User: The target is the RNase III domain of ribonuclease 3 from Clostridium kluyveri.
Target sequence: FEEVEKTLNISFNDKELIDTALTHSSYANGKKGVKFNERMEFLGDSVLQLCISEYLFLIYKSKSEGELTKKRSLIVCENSLYEVAKKWNIGKYIKMSKGEEITGGRERTSILANCVEAIIAAIYIDSG
Starting binder, 63 residues: MDEELRRAFETLLRRMRFKFRGSPEGRFFRSGKQRERAFEAFKEALRRTGNPLIALVEAISVR

The two are predicted to dock like this:
């Protein structure tokens, strides 16, 4: 996990959080007690929506609600999160089944984007 | 202009609870120099991409 922290340039107090964030459901399937990142993805989406909404509100004081909503949708979207995943170089750290990996799971936009949301949740929980 | 953007950038870091690796307890940045380099990286990335999330990610990668 020190490699992951180095790559992200972020420290974690609870290493289990980042481990869970990097665990795809295909890895946990059929394994008793193994957590995976879907609940963390759920929280991370909310963290992103709130934080980006606040940023846009503070910066664009004269824009309408509709314009802010449009801007937010472009920032908090699958393709944007995929770009974050590439900059964080996280694909190699994701735990997934061999079957998922063989079918291209480490490069799959949805898996990488969801993992970014889970990592954001891990950061949020770990520091709170 | 830069002052408002800097406040928004640092608010975004605070709200998302990002903490640079090796920062002192209770601080986001290791040093004032890292704080300045991070903001400059944020500004450059925001100009290039128009995306504050991508810009934030590039900002936190500075040493």
């Amino acid at each position: 996990f020190e490699e992951v922290e180095k790559t992200l340039n972020i420290s974690f107090n609870d290493k289990e959080l980042i481990d869970t964030a990097l665990t795809h459901s295909s890895y946990a399937n059929g394994k008793k007690g193994v957590k995976f990142n879907e609940r963390m993805e759920f929280l991370g989406d909310s963290v992103l929506q709130l934080c980006i909404s606040e940023y846009l509100f503070l910066i664009y004081k004269s824009k309408s609600e509709g314009e802010l909503t449009k801007k937010r949708s472009l920032i908090v979207c699958e393709n944007s999160l995929y770009e974050v995943a590439k900059k964080w170089n996280i694909g190699k750290y994701i735990k997934m089944s061999k079957g998922e990996e063989i079918t291209g799971g480490r490069e799959r936009t949805s898996i990488l984007a969801n993992c970014v949301e889970a990592i954001i949740a891990a950061i949020y929980i770990d520091s709170g | 202009m830069d002052e408002e953007l800097r406040r928004a950038f640092e608010t975004l870091l605070r709200r998302m609870r990002f903490k640079f690796r090796g920062s002192p307890e209770g601080r986001f940045f290791r040093s004032g120099k890292q704080r300045e380099r991070a903001f400059e990286a944020f500004k450059e990335a925001l100009r290039r991409t128009g995306n504050p999330l991508i810009a934030l990610v590039e900002a936190i990668s500075v040493r």
Nobody has made or tested any binder discussed here; the structures and the effects on binding are all computed. Take the starting design as the parent. What happens with glutamate 4 to glutamine plus arginine 15 to alanine?

Expert: This variant is predicted to be tolerated, with binding about level with the parent, so the parent stays as it is. Both residues sit on the binder's first helix. Glu4 only grazes the target's Ile59 and Lys61, and Gln4 does the same. Arg15 forms a salt bridge with the target's Glu54; Ala15 cannot, and rests against the target's Cys51 instead. The binder's Thr11 also gains contact with Glu54 and Leu58, which may partly compensate for the lost charge pair.

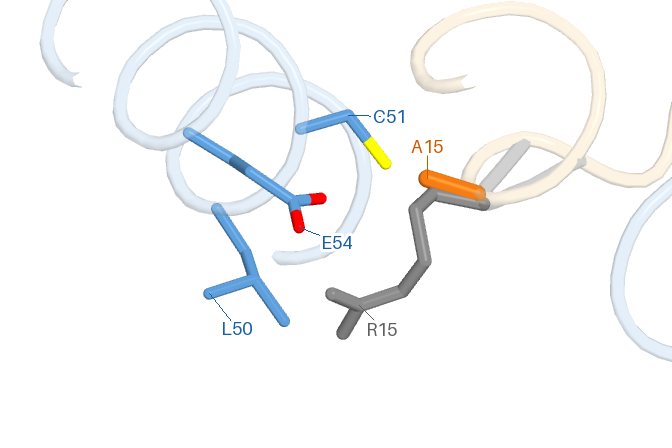
Arginine 15 to alanine, with the old side chain in gray, the new one in orange and the target's Leu50, Cys51 and Glu54 in blue. Throughout, dashed lines are the polar contacts of just the one model drawn; only those that persist from model to model count as bonds in the text.

User: From the same parent, what about lysine 19 to valine with leucine 53 to arginine?

Expert: That pair is predicted to be severely damaging, and the parent is kept. Lys19, in a loop, lightly touches the target's Asn9, Ile10 and Ser11. Leu53, on the third helix, sits against the target's Leu48 and Val84. In the variant, the model cannot place either new side chain with confidence. A likely reason is that arginine brings charge to a spot lined by nonpolar side chains, though the lysine substitution came along too and its share is unknown.

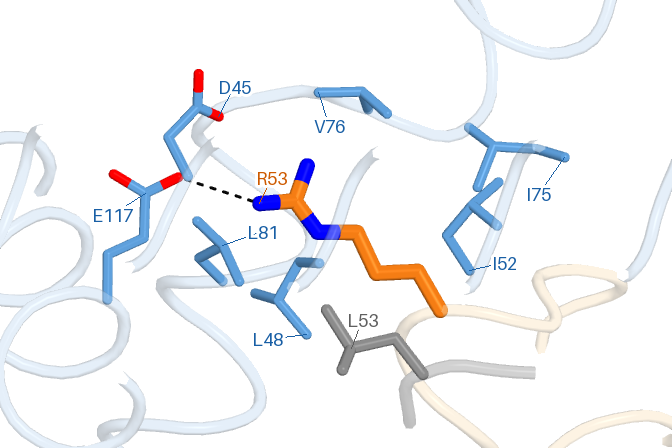
Leucine 53 to arginine, shown near the target's Leu48, Ile52, Ile75 and Val84.

User: And alanine 8 to valine with arginine 21 to glutamate?

Expert: The model sees little difference from the parent: the variant is predicted to be tolerated but not carried forward. On the first helix, Ala8 touches the target's Tyr55 and Ile59; the larger Val8 keeps both and adds Leu58. In the loop, Arg21 reaches the target's Glu5, Lys6, Asn9 and Ile10. Glu21 loses the first two but keeps the others, including a hydrogen bond between its backbone and that of Asn9. That bond does not depend on the side chain, which may be why reversing the charge costs so little here.

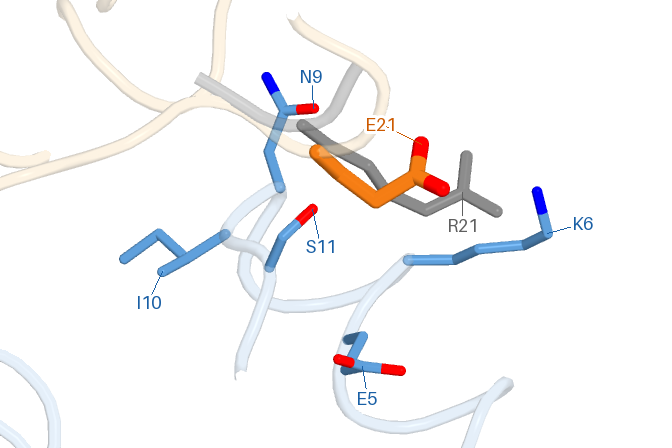
Arginine 21 to glutamate, beside the target's Glu5, Lys6, Asn9 and Ile10.

User: Next, arginine 15 to lysine together with leucine 46 to isoleucine, still on the starting design?

Expert: Predicted binding is again about the same, and the parent does not change. Lys15 preserves both the contact and the salt bridge with the target's Glu54, as expected when one positive side chain replaces another. Position 46, on the second helix, has only a faint touch on the target's Tyr55, with leucine or isoleucine. The binder's Leu12 loses its contact with Tyr55, without a visible penalty in the prediction.

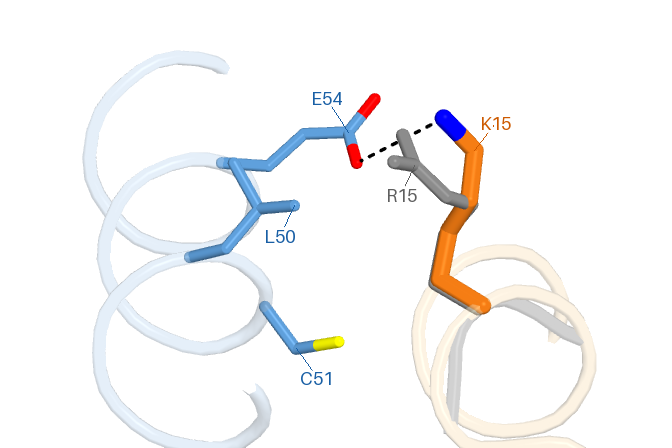
Arginine 15 to lysine, facing the target's Glu54, with Leu50 and Cys51 nearby.

User: How does asparagine 51 to phenylalanine fare alongside isoleucine 60 to leucine?

Expert: It is predicted to be damaging, so the parent stays. Asn51, in the loop before the third helix, touches the target's Ile75 and hydrogen-bonds to Ser80. Phe51 keeps Ile75 but loses the hydrogen bond, since its side chain has no polar group to offer. Leu60, near the end of the third helix, keeps its backbone hydrogen bond to the target's Asn9 but gives up contact with Ile10 and Trp88. The binder's Leu53 and Val57 also lose contact with Val84. This variant alone cannot say which substitution does the harm.

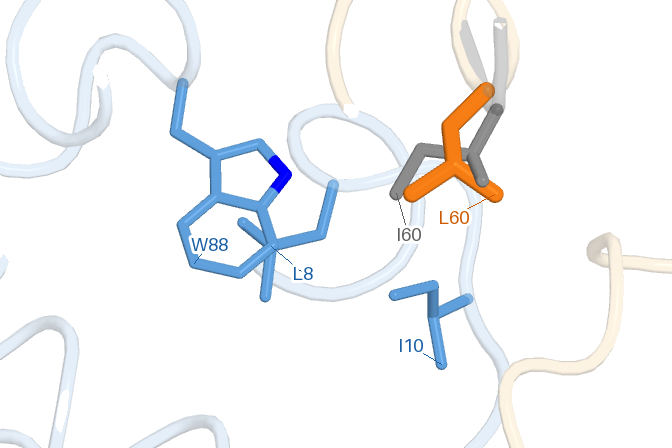
Isoleucine 60 to leucine, near the target's Leu8, Ile10 and Trp88.

User: Suppose isoleucine 60 to leucine is paired with arginine 15 to serine instead?

Expert: Now the variant is predicted to be tolerated, at about the parent's level, and the parent remains. Leu60 again loses the target's Ile10 and Trp88 while its backbone still bonds to Asn9. Ser15 swaps the salt bridge with Glu54 for contact with Cys51, much as alanine did. Because leucine 60 is acceptable in this setting, the phenylalanine at 51 becomes the likelier source of the earlier loss, although the partners differ.

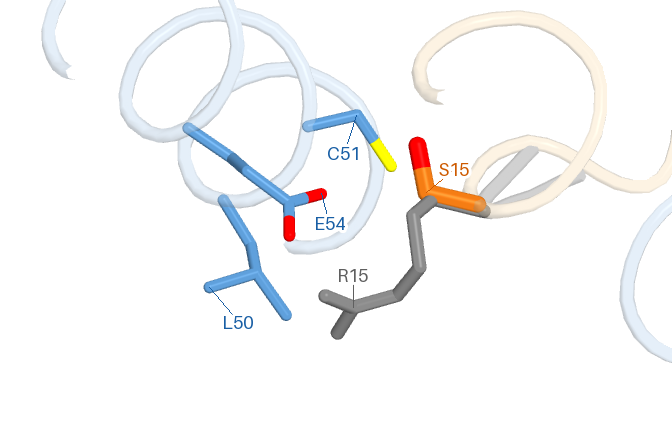
Arginine 15 to serine, near the target's Leu50, Cys51 and Glu54.

User: What do isoleucine 54 to valine and isoleucine 60 to valine do together?

Expert: They are predicted to be tolerated, with no clear gain or loss, and are not carried forward. Both sites are on the third helix. Ile54 lies against the target's Glu83 and Lys87; the smaller Val54 keeps only Lys87. Val60 retains the backbone hydrogen bond to Asn9 and the contact with Ile10, but not the one with Trp88. Both replacements are still nonpolar, so the change in chemistry is mild.

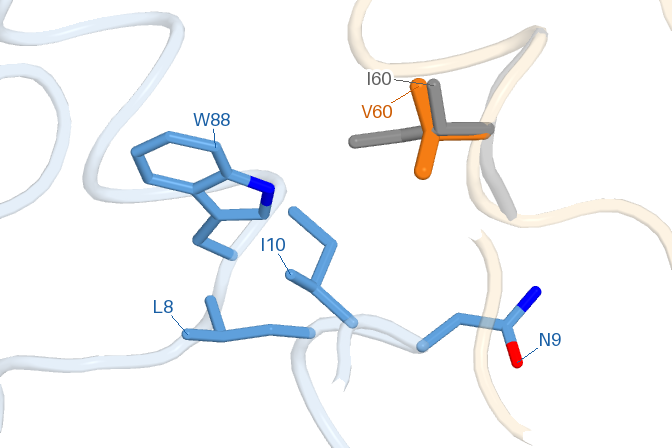
Isoleucine 60 to valine, with the target's Leu8, Asn9, Ile10 and Trp88.

User: Then arginine 17 to threonine with leucine 46 to valine?

Expert: This variant is less likely to bind than the parent, by the model, and is set aside. Arg17, in the loop after the first helix, hydrogen-bonds to the target's Tyr124, both side chain and backbone, and its own backbone bonds to Ser127. Thr17 loses all of that and merely brushes Ile123. Nearby, the binder's Arg21 loses Glu5 and Lys6. Val46 keeps the same faint touch on Tyr55, so the shorter, uncharged side chain at 17 is the more probable cause.

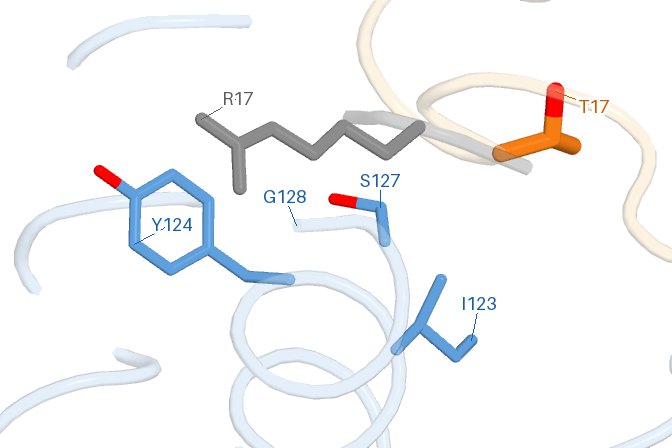
Arginine 17 to threonine, by the target's Ile123, Tyr124, Ser127 and Gly128.

User: On the same parent, what about glutamate 4 to asparagine and phenylalanine 28 to arginine?

Expert: Together they are predicted to be advantageous, and both are carried forward: the parent now has Asn4 and Arg28. The contacts don't explain why. Asn4 still grazes the target's Ile59 but no longer Lys61, while residue 28, in a loop, has no steady contact with the target before or after. The binder's Ile60 even loses its contact with Trp88. Which substitution helps is unknown.

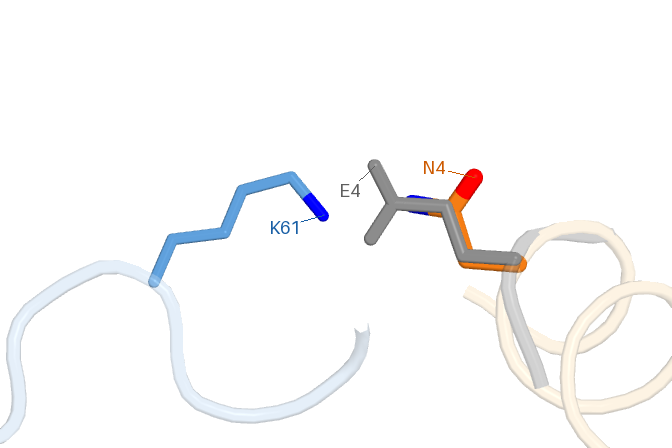
Glutamate 4 to asparagine, near the target's Lys61.

User: With that new parent, try phenylalanine 42 to histidine plus leucine 46 to methionine.

Expert: Predicted binding stays about level, so neither substitution is adopted. Both residues lie on the second helix, near the target's Tyr55. Phe42 rests against that tyrosine; His42 does too, and adds a hydrogen bond, which its polar ring allows. Met46 turns a glancing touch on Tyr55 into a fuller contact. Against these gains, the binder's Ala8 loses Ile59 and Ile60 loses Ile10, which may be why the balance hardly moves.

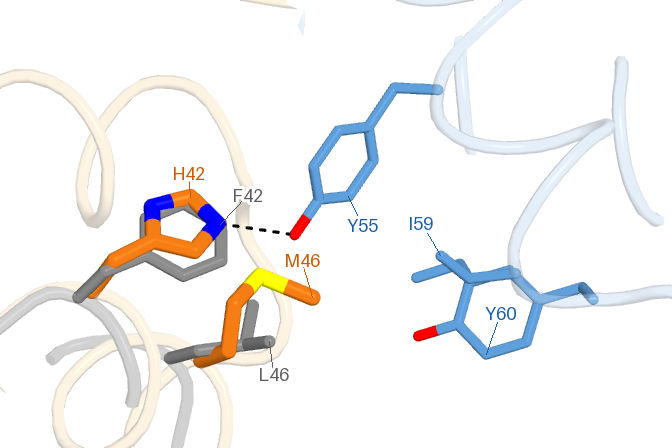
Phenylalanine 42 to histidine and leucine 46 to methionine, around the target's Tyr55, Ile59 and Tyr60.

User: And asparagine 4 to leucine with asparagine 51 to valine?

Expert: The model rates this pair as damaging, and the parent keeps both asparagines. Leu4 makes a firmer contact with the target's Ile59 than Asn4 does. Val51 still touches Ile75 but loses the hydrogen bond to Ser80, as Phe51 did. That missing polar partner is a plausible reason for the decline, though the change at position 4 is not separated from it.

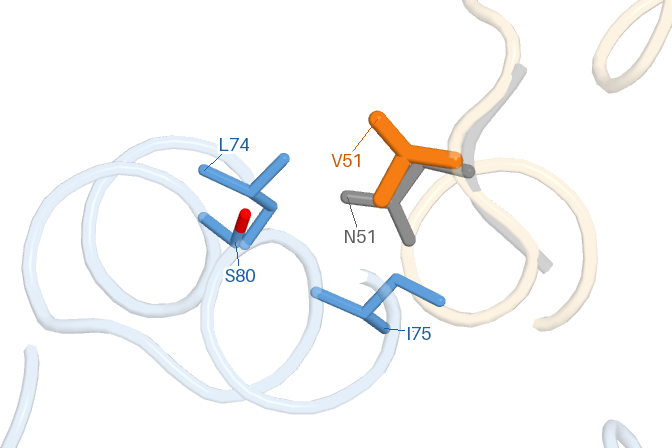
Asparagine 51 to valine, beside the target's Leu74, Ile75 and Ser80.

User: What about threonine 11 to asparagine with phenylalanine 18 to tyrosine?

Expert: The pair is predicted to be advantageous, and both join the parent, which now carries Asn4, Asn11, Tyr18 and Arg28. On the first helix, Thr11 only skims the target's Glu54 and Leu58, whereas Asn11 hydrogen-bonds to Glu54. In the loop, Tyr18 keeps Phe18's contacts with Ile10 and Ile123, gives up Trp88, and hydrogen-bonds to the backbone of Leu8 and Asn9. The binder's Ile60 regains Trp88. The added polar groups probably help, but the two contributions cannot be told apart.

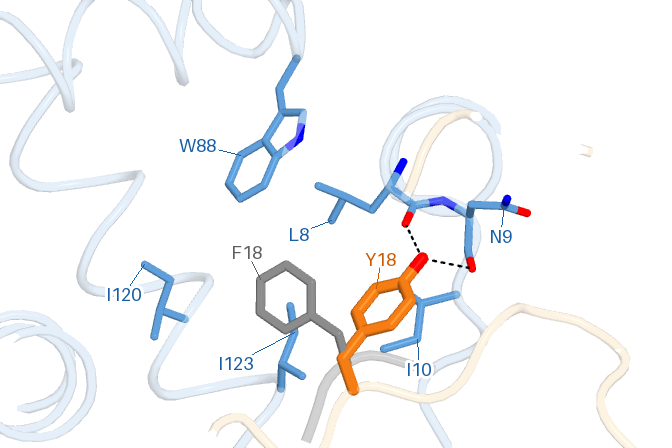
Phenylalanine 18 to tyrosine, among the target's Leu8, Asn9, Ile10, Trp88 and Ile123.

User: From this parent, glutamate 25 to valine and isoleucine 54 to leucine?

Expert: That variant is predicted to be tolerated, and the parent is unchanged. Residue 25 is in a loop without steady target contact, whether glutamate or valine. Ile54 sits against the target's Glu83; Leu54 touches Ser80, Glu83 and Val84 only lightly. Isoleucine and leucine are alike in size and polarity, which fits the small effect.

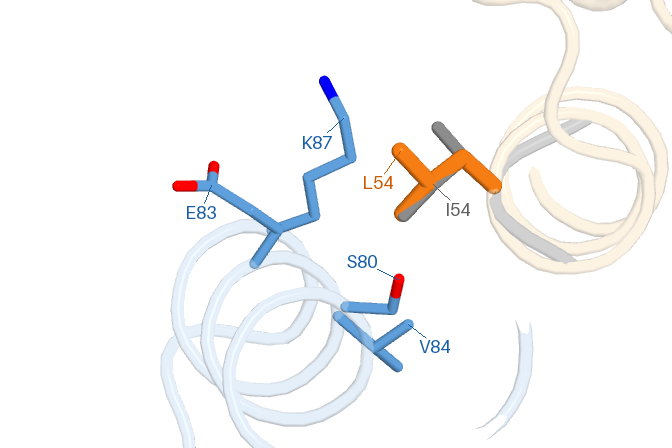
Isoleucine 54 to leucine, near the target's Ser80, Glu83, Val84 and Lys87.

User: Leucine 12 to methionine with arginine 17 to glycine?

Expert: This one is predicted to be strongly damaging, so the parent stands. Met12, on the first helix, holds the same contacts with the target's Cys51 and Tyr55 as Leu12. Gly17 has no side chain to replace arginine's: the hydrogen bonds to Tyr124 and Ser127 disappear, leaving a slight touch on Ser127. Asn11 also loses its hydrogen bond to Glu54, and Arg15 its contact there. Position 17 is therefore the likelier culprit, though not proven to be.

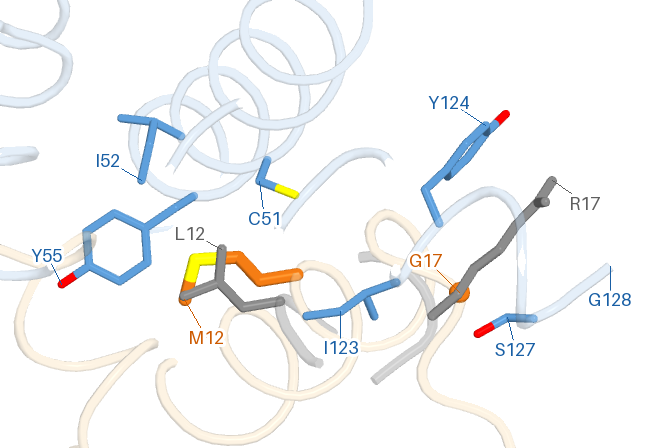
Arginine 17 to glycine and leucine 12 to methionine, with the target's Cys51, Tyr55, Tyr124 and Ser127.

User: Would a large side chain serve at 17? Take arginine 17 to phenylalanine with asparagine 51 to tyrosine.

Expert: The variant is far less likely to bind than the parent, by the model, and is not kept. Phe17 leaves Tyr124 and Ser127 and lies against the target's Ile10 and Trp88 instead. Tyr18 loses its hydrogen bonds to the backbone of Leu8 and Asn9. Tyr51 touches Ser80 but loses the hydrogen bond to it, along with the contact with Ile75. Size evidently does not replace arginine's polar bonding here, though both substitutions may contribute.

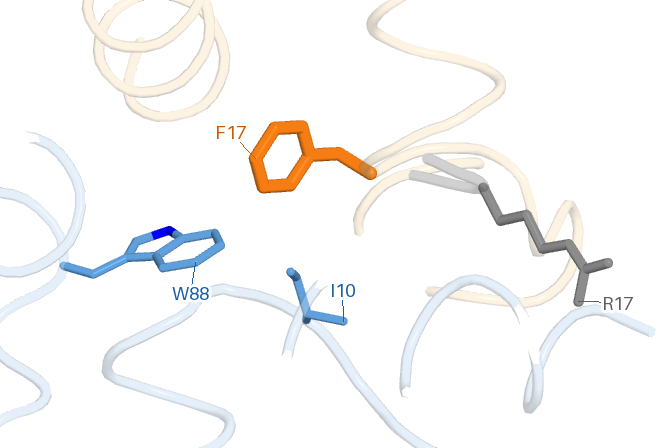
Arginine 17 to phenylalanine, with the old binder laid onto the new pose, near the target's Ile10 and Trp88.

User: And arginine 17 to phenylalanine with lysine 19 to threonine?

Expert: Again the prediction is strongly damaging, and the parent is retained. Phe17 settles against the target's Ile10, Trp88 and Ile123, losing every hydrogen bond that Arg17 made. Tyr18 once more loses its bonds to Leu8 and Asn9. Thr19 gives up only Lys19's faint touches on Asn9 and Ile10. With phenylalanine 17 common to two poor variants, the nonpolar ring looks like the main problem, by inference.

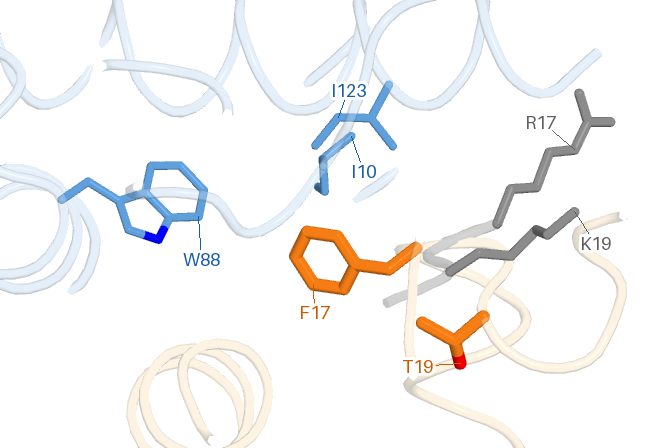
Arginine 17 to phenylalanine and lysine 19 to threonine, with the old binder laid onto the new pose, near the target's Ile10, Trp88 and Ile123.

User: Now asparagine 11 to serine with isoleucine 60 to methionine?

Expert: It is predicted to be tolerated, about equal to the parent, which is left as it was. Ser11 keeps the hydrogen bond to the target's Glu54, as another small polar residue can. Met60 loses Trp88 but holds the backbone bond to Asn9. The binder's Arg15 also gains Cys51, and Ile54 gains Ser80.

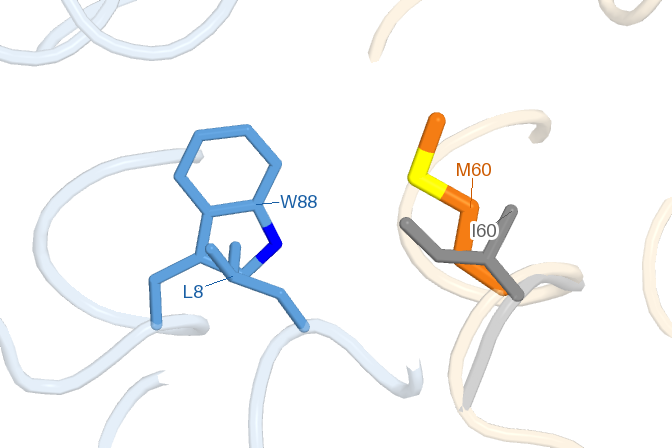
Isoleucine 60 to methionine, near the target's Leu8 and Trp88.

User: Which design comes out best overall?

Expert: The current parent does: the starting design with glutamate 4 to asparagine, threonine 11 to asparagine, phenylalanine 18 to tyrosine and phenylalanine 28 to arginine. It is predicted to be far more likely to bind than the starting design, and the model is confident of its interface.
Best design: MDENLRRAFENLLRRMRYKFRGSPEGRRFRSGKQRERAFEAFKEALRRTGNPLIALVEAISVR

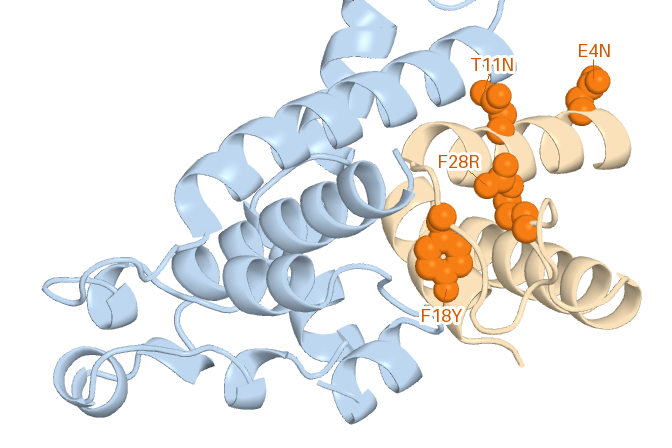
The whole complex, target in pale blue and binder in pale orange, with the side chains that differ from the starting design as orange spheres.

User: So what does this target want from a binder?

Expert: The predictions favor, above all, arginine at 17, bonded to the target's Tyr124 and Ser127. Threonine, glycine and phenylalanine there all appear in damaging variants, each with a partner substitution. They also favor asparagine at 51, in reach of Ser80 and Ile75: phenylalanine, valine and tyrosine each lose the hydrogen bond in variants that do worse, though never tested alone. At 53, a nonpolar side chain suits Leu48 and Val84, and a charged one is best avoided, with the caveat that arginine was tried only alongside a change at 19.

Small polar residues suit position 11, where asparagine and serine both bond to Glu54. Tyrosine at 18 can bond to the backbone of Leu8 and Asn9 while still touching Ile10 and Ile123, but its benefit is not separated from that of Asn11. Asparagine 4 and arginine 28 are favored as a pair, for reasons the contacts don't show.

Other positions look forgiving. Position 15 accepts lysine, alanine or serine, so its salt bridge with Glu54 seems dispensable. Position 60 accepts several nonpolar side chains, perhaps because its backbone bond to Asn9 persists, and 54 accepts valine or leucine. Near Tyr55, histidine at 42 is tolerated. The salt bridge from the binder's Glu58 to the target's Lys87 is worth keeping on general grounds, but no variant tests it.